# Redesigning a nanobody against a bacterial nucleotidyltransferase domain protein

The target was a bacterial protein containing a polymerase beta nucleotidyltransferase domain. The site spanned helices, strands and loops, mixing hydrophobic side chains with polar and charged ones.

Target sequence: MICTIAGNIFPKGTELWAYGSRIKGTSHDGSDLDLVIKSQEKSPDAIDNLINFKEKLQSSNIPILIQVLDWEHIPKSFQDNIKQQYEVLCSVTEN

Starting nanobody sequence: DVQLVESGGGLVQPGGSLRLSCAASESDFSRYHMAWYRQGPGEQRELVAVILSNGNTYYADSVKGRFTISRDNAKNMVYLLMSNLRPEDTAVYYCNRLQGYPWGQGTQVTVSS

Predicted structure:
Amino acid sequence: MICTIAGNIFPKGTELWAYGSRIKGTSHDGSDLDLVIKSQEKSPDAIDNLINFKEKLQSSNIPILIQVLDWEHIPKSFQDNIKQQYEVLCSVTEN
Amino acid sequence: DVQLVESGGGLVQPGGSLRLSCAASESDFSRYHMAWYRQGPGEQRELVAVILSNGNTYYADSVKGRFTISRDNAKNMVYLLMSNLRPEDTAVYYCNRLQGYPWGQGTQVTVSS
């Protein structure tokens, strides 16, 4: 469901990276999901796409809290921290 | 409904200090990454500082070493301690969930002699 919604919104080549407790092995069934949206190039539509994605997630029946961030709009040091341990949840491949 | 109320702004001389507060109502506050942003006259809103739900902090280069973000999950509060203030720090300061919306009213910080 998450990857299907992402595929309808983000351009080809976009990856959704998961980080935080679910990746570090400290998670449980009710754990929040931390996602970052990493596009191949900076896009003028990135923030609008992020808002649309958050709205689609909110209107879905996904039973956990999902926090979604745009990669280009977080501090470099936070980017570096995420790169140390993440998992690619999905890649937007085809239109 | 989520409400965000910023306070603690004011007029301060260069080199001075201020402590901003942000009260969040009726949110899953402890679960969200929180941030302070600022918007100067005629400028776009820019990210200043981030505090994650786990307490880790990150800063824009322009404020690193001068500003400190903190949170109190028991009180649903986020703080920004600003030290060694400069005229270029003059802006309306907003708190929010990191890359969240909508925005509160903000609190004005003016650094001038």
């Amino acid at each position: 469901m998450i990857c299907t919604i992402a595929g309808n919104i983000f351009p080809k080549g976009t990856e959704l990276w998961a980080y935080g407790s679910r990746i570090k092995g400290t998670s449980h069934d009710g754990s929040d999901l931390d996602l970052v949206i990493k596009s191949q190039e900076k896009s003028p539509d990135a923030i609008d796409n992020l808002i649309n994605f958050k709205e689609k997630l909110q209107s879905s029946n996904i039973p956990i809290l999902i926090q979604v961030l745009d990669w280009e709009h977080i501090p470099k040091s936070f980017q570096d921290n995420i790169k140390q341990q993440y998992e690619v949840l999905c890649s937007v491949t085809e239109n | 409904d989520v409400q965000l109320v910023e306070s603690g702004g004011g007029l301060v001389q260069p080199g001075g200090s201020l402590r901003l507060s942000c009260a969040a109502s009726e949110s899953d506050f402890s679960r969200y990454h929180m941030a302070w942003y600022r918007q100067g006259p005629g400028e776009q809103r820019e990210l200043v500082a981030v505090i994650l739900s786990n307490g880790n902090t990150y800063y824009a280069d322009s404020v690193k070493g001068r500003f400190t973000i903190s949170r109190d999950n028991a009180k649903n509060m986020v703080y920004l301690l600003m030290s060694n203030l400069r005229p270029e720090d003059t802006a309306v300061y907003y708190c929010n969930r990191l890359q969240g919306y909508p925005w509160g009213q903000g609190t004005q910080v003016t650094v001038s002699s």

None of these binders was made or tested, and all structures and binding effects were computed. Residues are numbered sequentially along each chain, not by an antibody scheme. Each design was built on the best so far, called the incumbent.

## Design 1

Binder tyrosine 58, in CDR2, was changed to phenylalanine, and glycine 100, in CDR3, to serine. The tyrosine had rested on the target's Pro75, Ser77, Phe78 and Asn81, while the glycine had only grazed its Lys54.

The pair appeared to leave predicted affinity higher, and this design became the incumbent. Phe58 kept all of the tyrosine's partners except Pro75. Ser100 formed a hydrogen bond to target Lys54, as did the backbone of binder Leu98. Better anchoring of CDR3 was a plausible cause, although this comparison could not separate the changes.

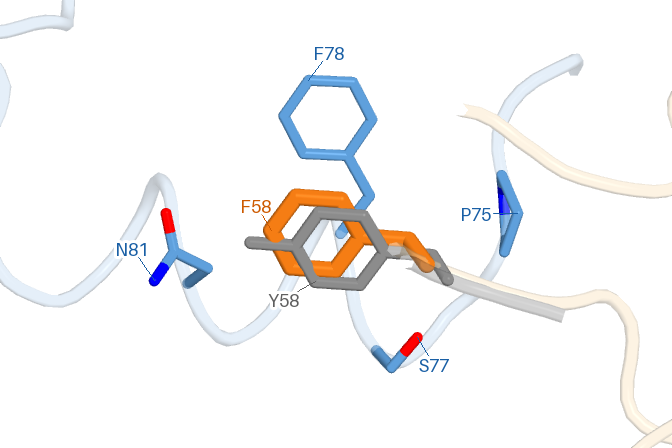
Tyrosine 58 (gray) to phenylalanine (orange), with target Pro75, Ser77, Phe78 and Asn81 (blue). Each close-up shows one of several predicted models, with close polar atoms joined by dashes; the description keeps to bonds found in a majority of the models.

## Design 2

Leucine 52, in CDR2, was changed to tyrosine, and glutamine 99, in CDR3, to lysine. The leucine had touched target Phe78; the glutamine had met target Ile47 and Leu50 and made a backbone hydrogen bond with Lys54.

Once both were introduced, the nanobody became a far weaker binder in prediction. No reliable binding arrangement emerged, so contacts could not show which change was responsible.

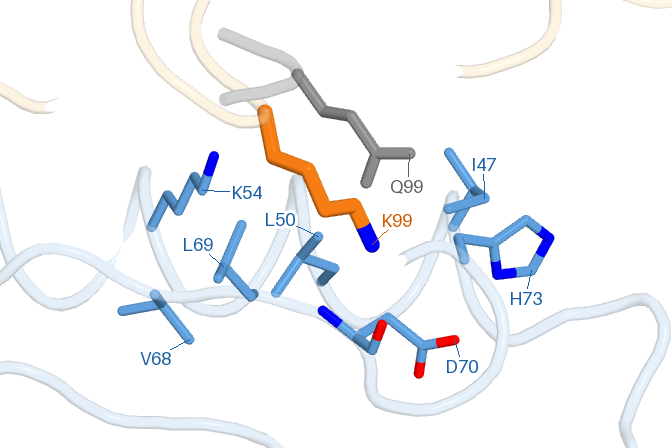
Glutamine 99 to lysine, overlaid on the incumbent's pose, with target Ile47, Leu50, Lys54 and Asp70.

## Design 3

Leucine 52, which lay against target Phe78, was changed to lysine.

The resulting sequence was predicted to bind far more loosely, and it could not be placed on the target with confidence. A charged side chain was probably a poor substitute for a hydrocarbon one beside that aromatic ring.

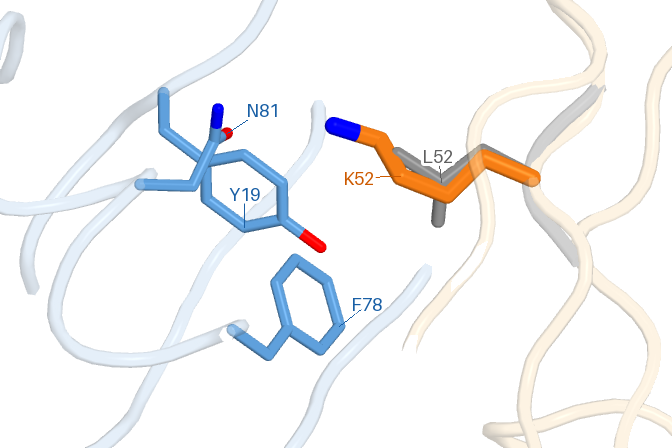
Leucine 52 to lysine, overlaid on the incumbent's pose, with target Tyr19, Phe78 and Asn81.

## Design 4

Phenylalanine 58, in contact with target Ser77, Phe78 and Asn81, was changed back to tyrosine.

The prediction suggested no real difference in affinity, and the incumbent kept phenylalanine. Tyrosine held the same contacts and added a hydrogen bond to target Asn81. Since the hydroxyl seemed to matter little, Ser100 was the likelier source of the gain in design 1.

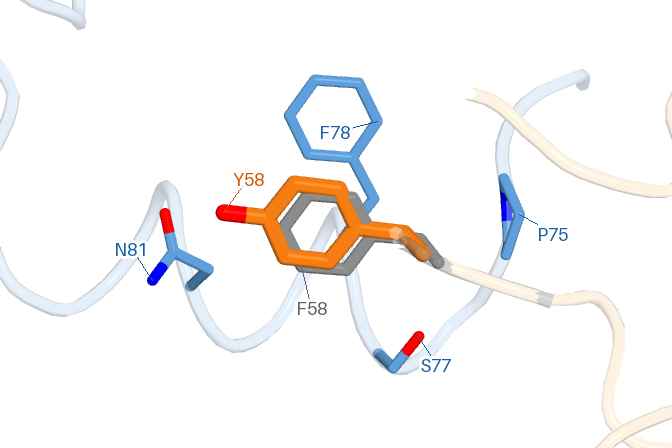
Phenylalanine 58 to tyrosine, with target Pro75, Ser77, Phe78 and Asn81.

## Design 5

Phenylalanine 58 was changed to arginine, replacing the ring that covered the target's helical Ser77, Phe78 and Asn81.

The predicted outcome was a large loss of affinity, with no dependable model of the complex. A flexible, charged side chain presumably could not reproduce the ring's fit against this uncharged patch.

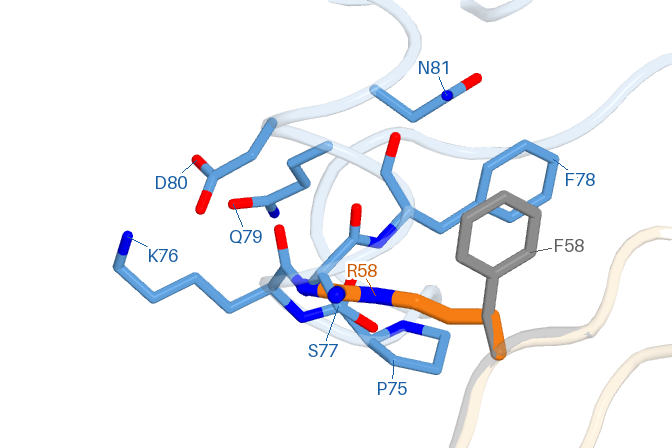
Phenylalanine 58 to arginine, overlaid on the incumbent's pose, with target residues Pro75 through Asn81.

## Design 6

Phenylalanine 58, on the same three target residues, was next changed to alanine.

This rendered the modelled binder far less potent than the incumbent. Alanine reached only target Phe78, suggesting that a methyl group left too much of the patch uncovered.

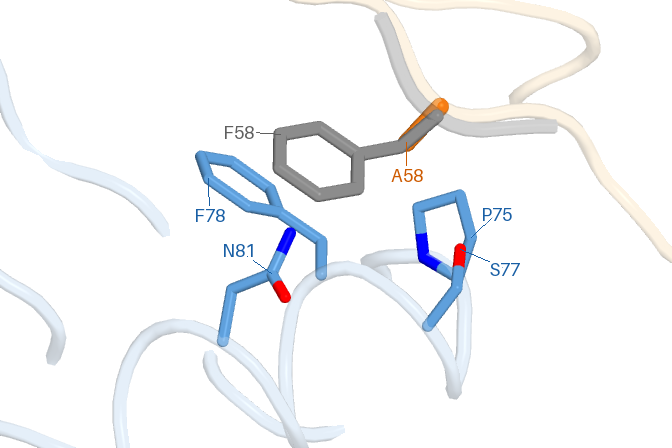
Phenylalanine 58 to alanine, with target Pro75, Ser77, Phe78 and Asn81.

## Design 7

Leucine 98, in CDR3, was changed to tryptophan. It had leaned on target Leu69 and made a backbone hydrogen bond with Lys54.

The change seemed to leave computed affinity much lower. Tryptophan reached more of the target, touching Leu69, Ile74, Pro75 and Phe78, but binder positions 98 and 100 both lost their hydrogen bonds to target Lys54. The bulky ring may have shifted the loop at a cost that extra packing could not repay.

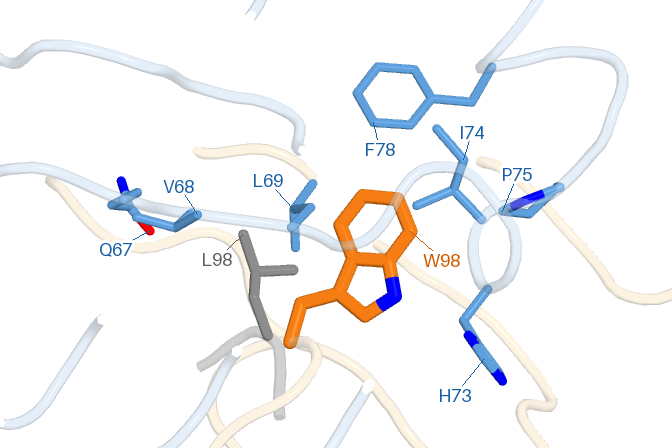
Leucine 98 to tryptophan, with target Leu69, Ile74, Pro75 and Phe78.

## Design 8

Tyrosine 32, in CDR1, was changed to serine, and tyrosine 59, in CDR2, to methionine. The former had packed against target Leu65; the latter had merely brushed target Pro75 and Ser77.

With both in place, predicted binding became much weaker. Met59 remained peripheral, while Ser32 lost target Leu65 and scarcely reached Gln67. The hydrogen bonds from binder Leu98 and Ser100 to target Lys54 also disappeared. Removal of the Tyr32 ring offered one explanation, but neither change was tried alone.

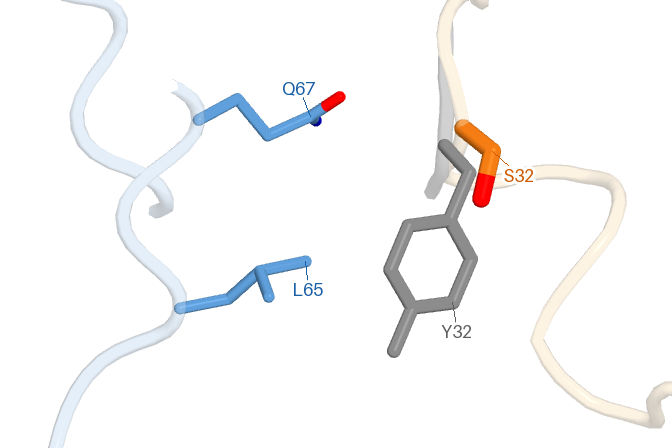
Tyrosine 32 to serine, with target Leu65 and Gln67.

## Design 9

Leucine 98, which touched target Leu69 and had a backbone hydrogen bond with Lys54, was changed to proline.

The sequence containing proline was predicted to bind more tightly and became the incumbent, carrying Phe58 and Ser100 with it. Pro98 preserved both interactions. Binder Val50 and Phe58 regained target Pro75, and binder Gln99 regained target Leu69, although Val50 left target Phe78 and binder His33 stopped packing against target Asp34. Proline restricts the backbone and may have steadied CDR3 in a suitable shape without tryptophan's bulk.

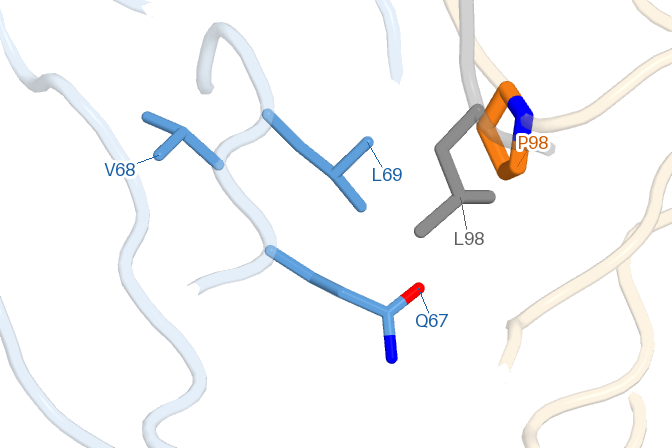
Leucine 98 to proline, with target Gln67, Val68 and Leu69.

## Design 10

Tyrosine 32 was changed to valine and phenylalanine 58 to alanine. The tyrosine had contacted target Leu65, and the phenylalanine target Pro75, Ser77, Phe78 and Asn81.

The prediction pointed to a large loss in affinity. Val32 touched target Gln67 instead of Leu65, and Ala58 retained only target Pro75 and Phe78. Alanine alone had been costly in design 6, so valine's share remained uncertain.

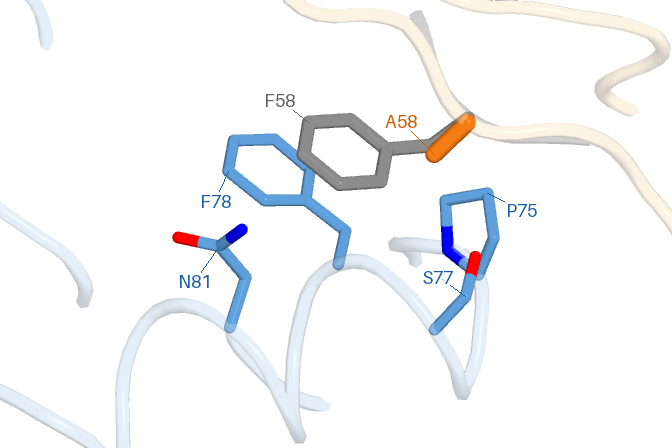
Phenylalanine 58 to alanine, with target Pro75, Ser77, Phe78 and Asn81.

## Design 11

Histidine 33, in CDR1, was changed to leucine, and valine 50, in CDR2, to glutamine. The histidine had hydrogen-bonded to target Asp34 and met Gln67 through packing and a backbone hydrogen bond. The valine had touched target Pro75.

The computed result was a steep loss of affinity, with no trustworthy placement of the binder. Leucine's side chain cannot form hydrogen bonds, and glutamine put a polar group at a hydrophobic contact; either could have contributed.

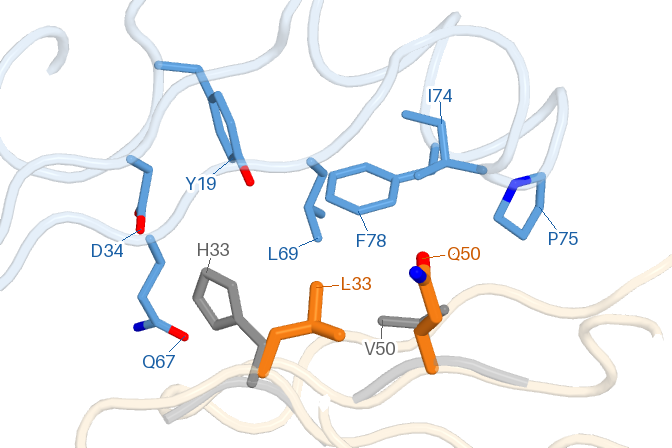
Histidine 33 to leucine and valine 50 to glutamine, overlaid on the incumbent's pose, with target Asp34, Gln67 and Pro75.

## Design 12

Leucine 52, the neighbour of target Phe78, was changed to phenylalanine.

Relative to the incumbent, the binder was expected to be far less potent. The ring kept target Phe78 and added Tyr19, while binder Val50 lost target Pro75. These contacts did not readily explain so large a drop, though crowding was possible.

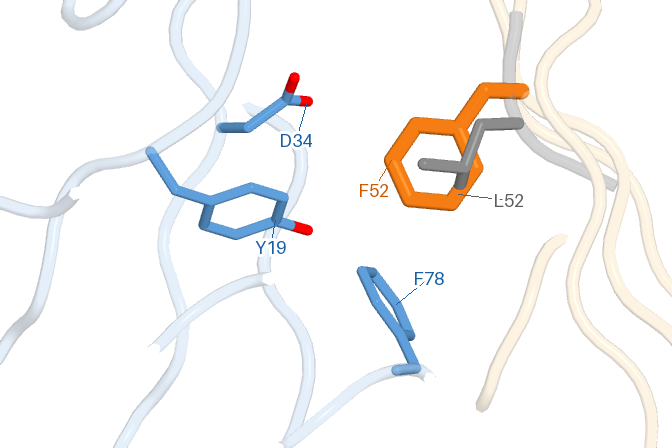
Leucine 52 to phenylalanine, with target Tyr19, Asp34 and Phe78.

## Design 13

Glutamine 99 was changed to tyrosine. It had nestled against target Leu50, Leu69 and Asp70, hydrogen-bonded to the main chain of Asp70 and His73, and made a backbone hydrogen bond with Lys54.

Tyrosine appeared to leave predicted affinity far lower. It kept the links to target Leu50, Lys54 and His73 and reached Ile47, but lost Leu69 and Asp70. Glutamine's slender amide probably bridged two backbone sites in a way the phenol could not.

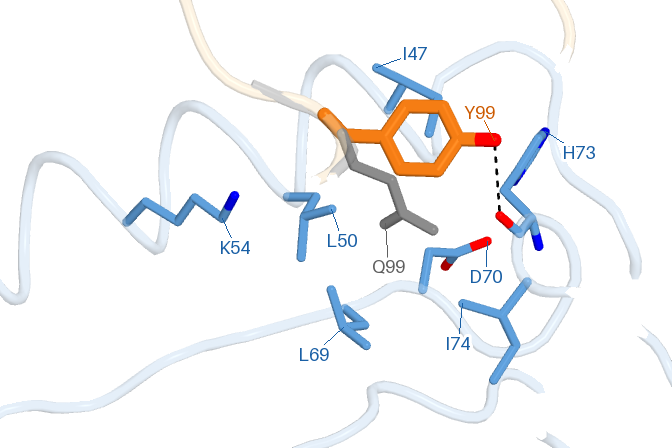
Glutamine 99 to tyrosine, with target Ile47, Leu50, Leu69, Asp70 and His73.

## Design 14

Phenylalanine 58, spanning target Pro75, Ser77, Phe78 and Asn81, was changed to leucine.

Once leucine was introduced, modelled binding became far weaker. Of those partners only Ser77 and Phe78 remained, implying that hydrophobicity without a ring's breadth was insufficient.

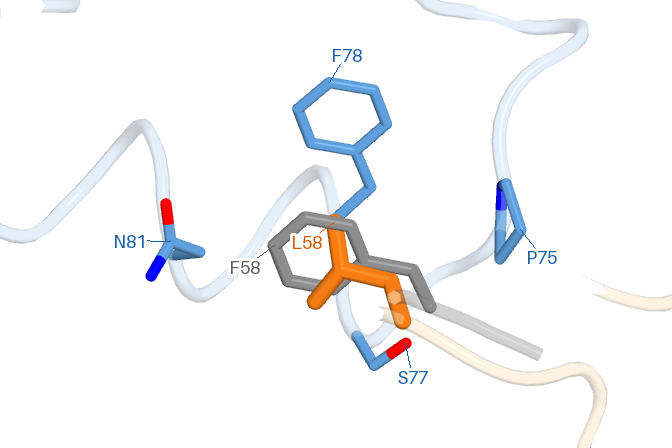
Phenylalanine 58 to leucine, with target Pro75, Ser77, Phe78 and Asn81.

## Design 15

Phenylalanine 58 was changed to aspartate and serine 100 to alanine. The ring had covered the patch around target Phe78, and the serine had hydrogen-bonded to target Lys54.

This sequence bound far more loosely in prediction. Asp58 formed hydrogen bonds to target Ser77, Asn81 and the Phe78 backbone but lost Pro75, while Ala100 hardly met target Lys54. Stripping water from a carboxylate and losing the serine's bond may together have outweighed the new interactions.

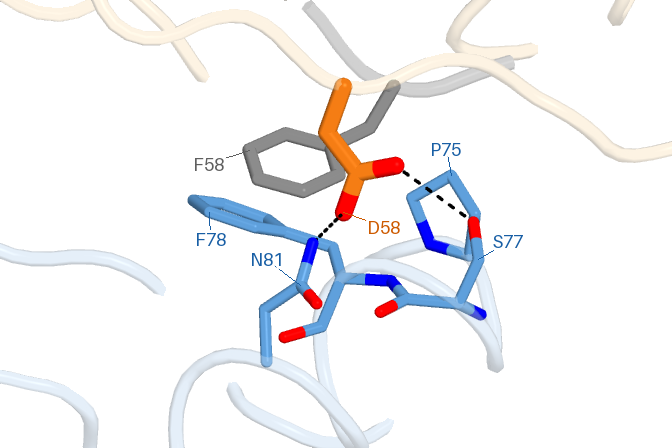
Phenylalanine 58 to aspartate, with target Pro75, Ser77, Phe78 and Asn81.

## Design 16

Phenylalanine 58 was changed to leucine and tyrosine 59 to methionine. The first had sat on the target's Phe78 patch, and the second had skimmed its edge at Pro75 and Ser77.

The calculation indicated a large loss in affinity. Met59 gained a backbone hydrogen bond with target Ser77, but Leu58 touched only target Phe78. Methionine apparently could not offset the missing ring, already costly in design 14.

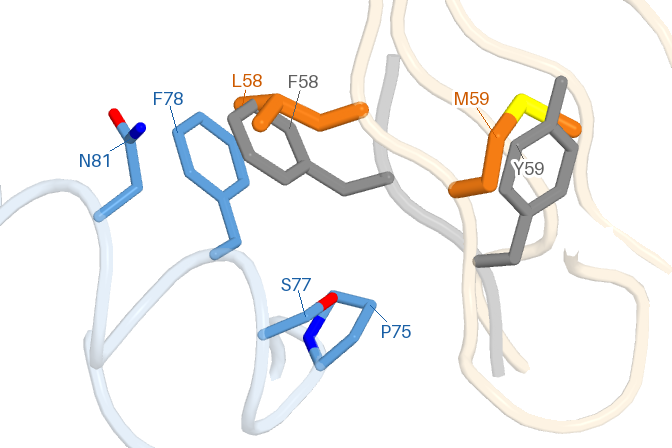
Phenylalanine 58 to leucine and tyrosine 59 to methionine, with target Pro75, Ser77, Phe78 and Asn81.

## Design 17

Phenylalanine 58, lying across target Pro75, Ser77, Phe78 and Asn81, was changed to tryptophan.

The predicted outcome was a loss of affinity, though milder than with nonaromatic replacements. All these contacts persisted and so offered no explanation; the larger ring may simply have fitted less comfortably.

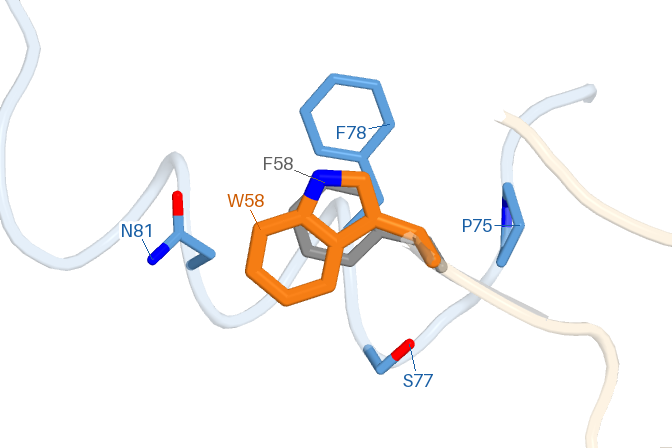
Phenylalanine 58 to tryptophan, with target Pro75, Ser77, Phe78 and Asn81.

## Design 18

In CDR3, glutamine 99 was changed to serine and tyrosine 101 to leucine. The glutamine had bridged the target backbone at Asp70 and His73 while contacting Leu50, Lys54 and Leu69. The tyrosine had rested on target Ile51.

Together the changes were predicted to render the binder far less potent than the incumbent. Leu101 still touched target Ile51, but Ser99 kept only target Leu50 and Lys54. Serine was probably too short to form the bridge, although a cost from leucine could not be excluded.

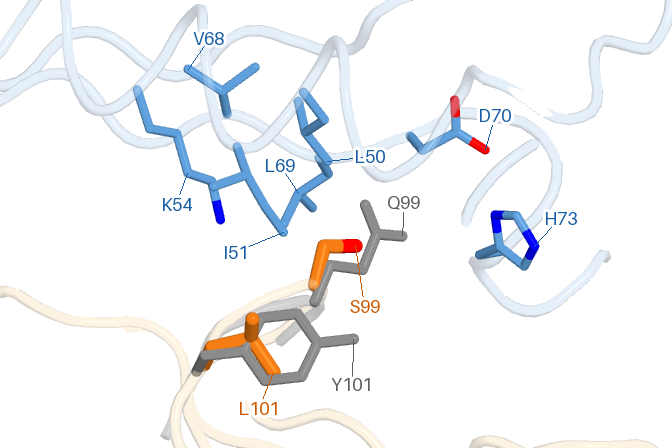
Glutamine 99 to serine and tyrosine 101 to leucine, with target Leu50, Ile51, Lys54, Asp70 and His73.

## Design 19

Leucine 52 was changed to serine and phenylalanine 58 to tyrosine. Both had touched target Phe78, with the ring also covering Pro75, Ser77 and Asn81.

The pair seemed to leave computed affinity lower. Tyr58 kept the ring's contacts and hydrogen-bonded to target Asn81, whereas Ser52 made no lasting contact. Binder His33 switched its hydrogen bond from target Asp34 to Tyr19. Because tyrosine had been neutral in design 4, albeit in an earlier incumbent, serine was the likelier cause.

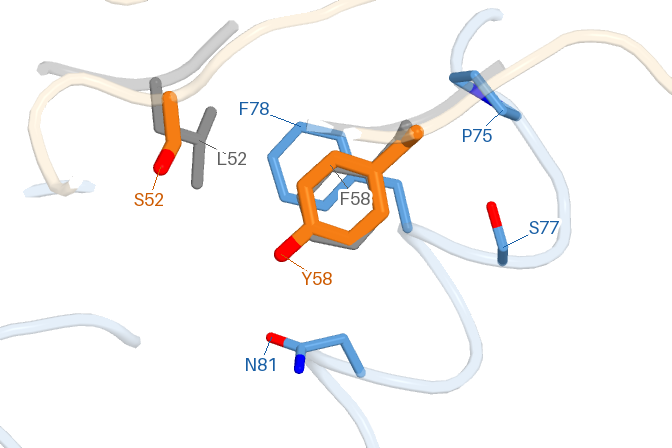
Leucine 52 to serine and phenylalanine 58 to tyrosine, with target Pro75, Ser77, Phe78 and Asn81.

## The final design and what the target favored

The best overall was design 9, predicted to bind far better than the start, with a confidently modelled interface. It carried tyrosine 58 to phenylalanine, leucine 98 to proline and glycine 100 to serine.

Final sequence: DVQLVESGGGLVQPGGSLRLSCAASESDFSRYHMAWYRQGPGEQRELVAVILSNGNTFYADSVKGRFTISRDNAKNMVYLLMSNLRPEDTAVYYCNRPQSYPWGQGTQVTVSS

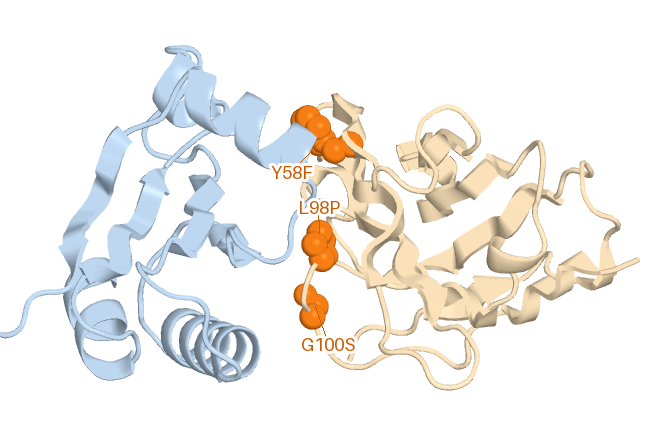
The final complex, with the target pale blue, the binder pale orange and side chains differing from the start as orange spheres.

In CDR3, the predictions favored a compact, rigid proline at 98 against target Leu69, a glutamine at 99 bridging the target backbone at Asp70 and His73, and a serine at 100 hydrogen-bonding to target Lys54. In CDR2, they favored phenylalanine or tyrosine at 58 and a medium-sized aliphatic leucine at 52, both against target Phe78.

Other positions were less firmly established. Binder Tyr32, His33, Val50 and Tyr101, facing target Leu65, Asp34, Pro75 and Ile51 respectively, were replaced only in paired changes, all unfavorable. Binder Arg31, salt-bridged to target Asp32, and framework Leu47, on target Pro75, were never varied.

The predictions argued against charge at 52 or 58, nonaromatic side chains or tryptophan at 58, and aromatic bulk at 52, 98 or 99, even where such changes created new contacts.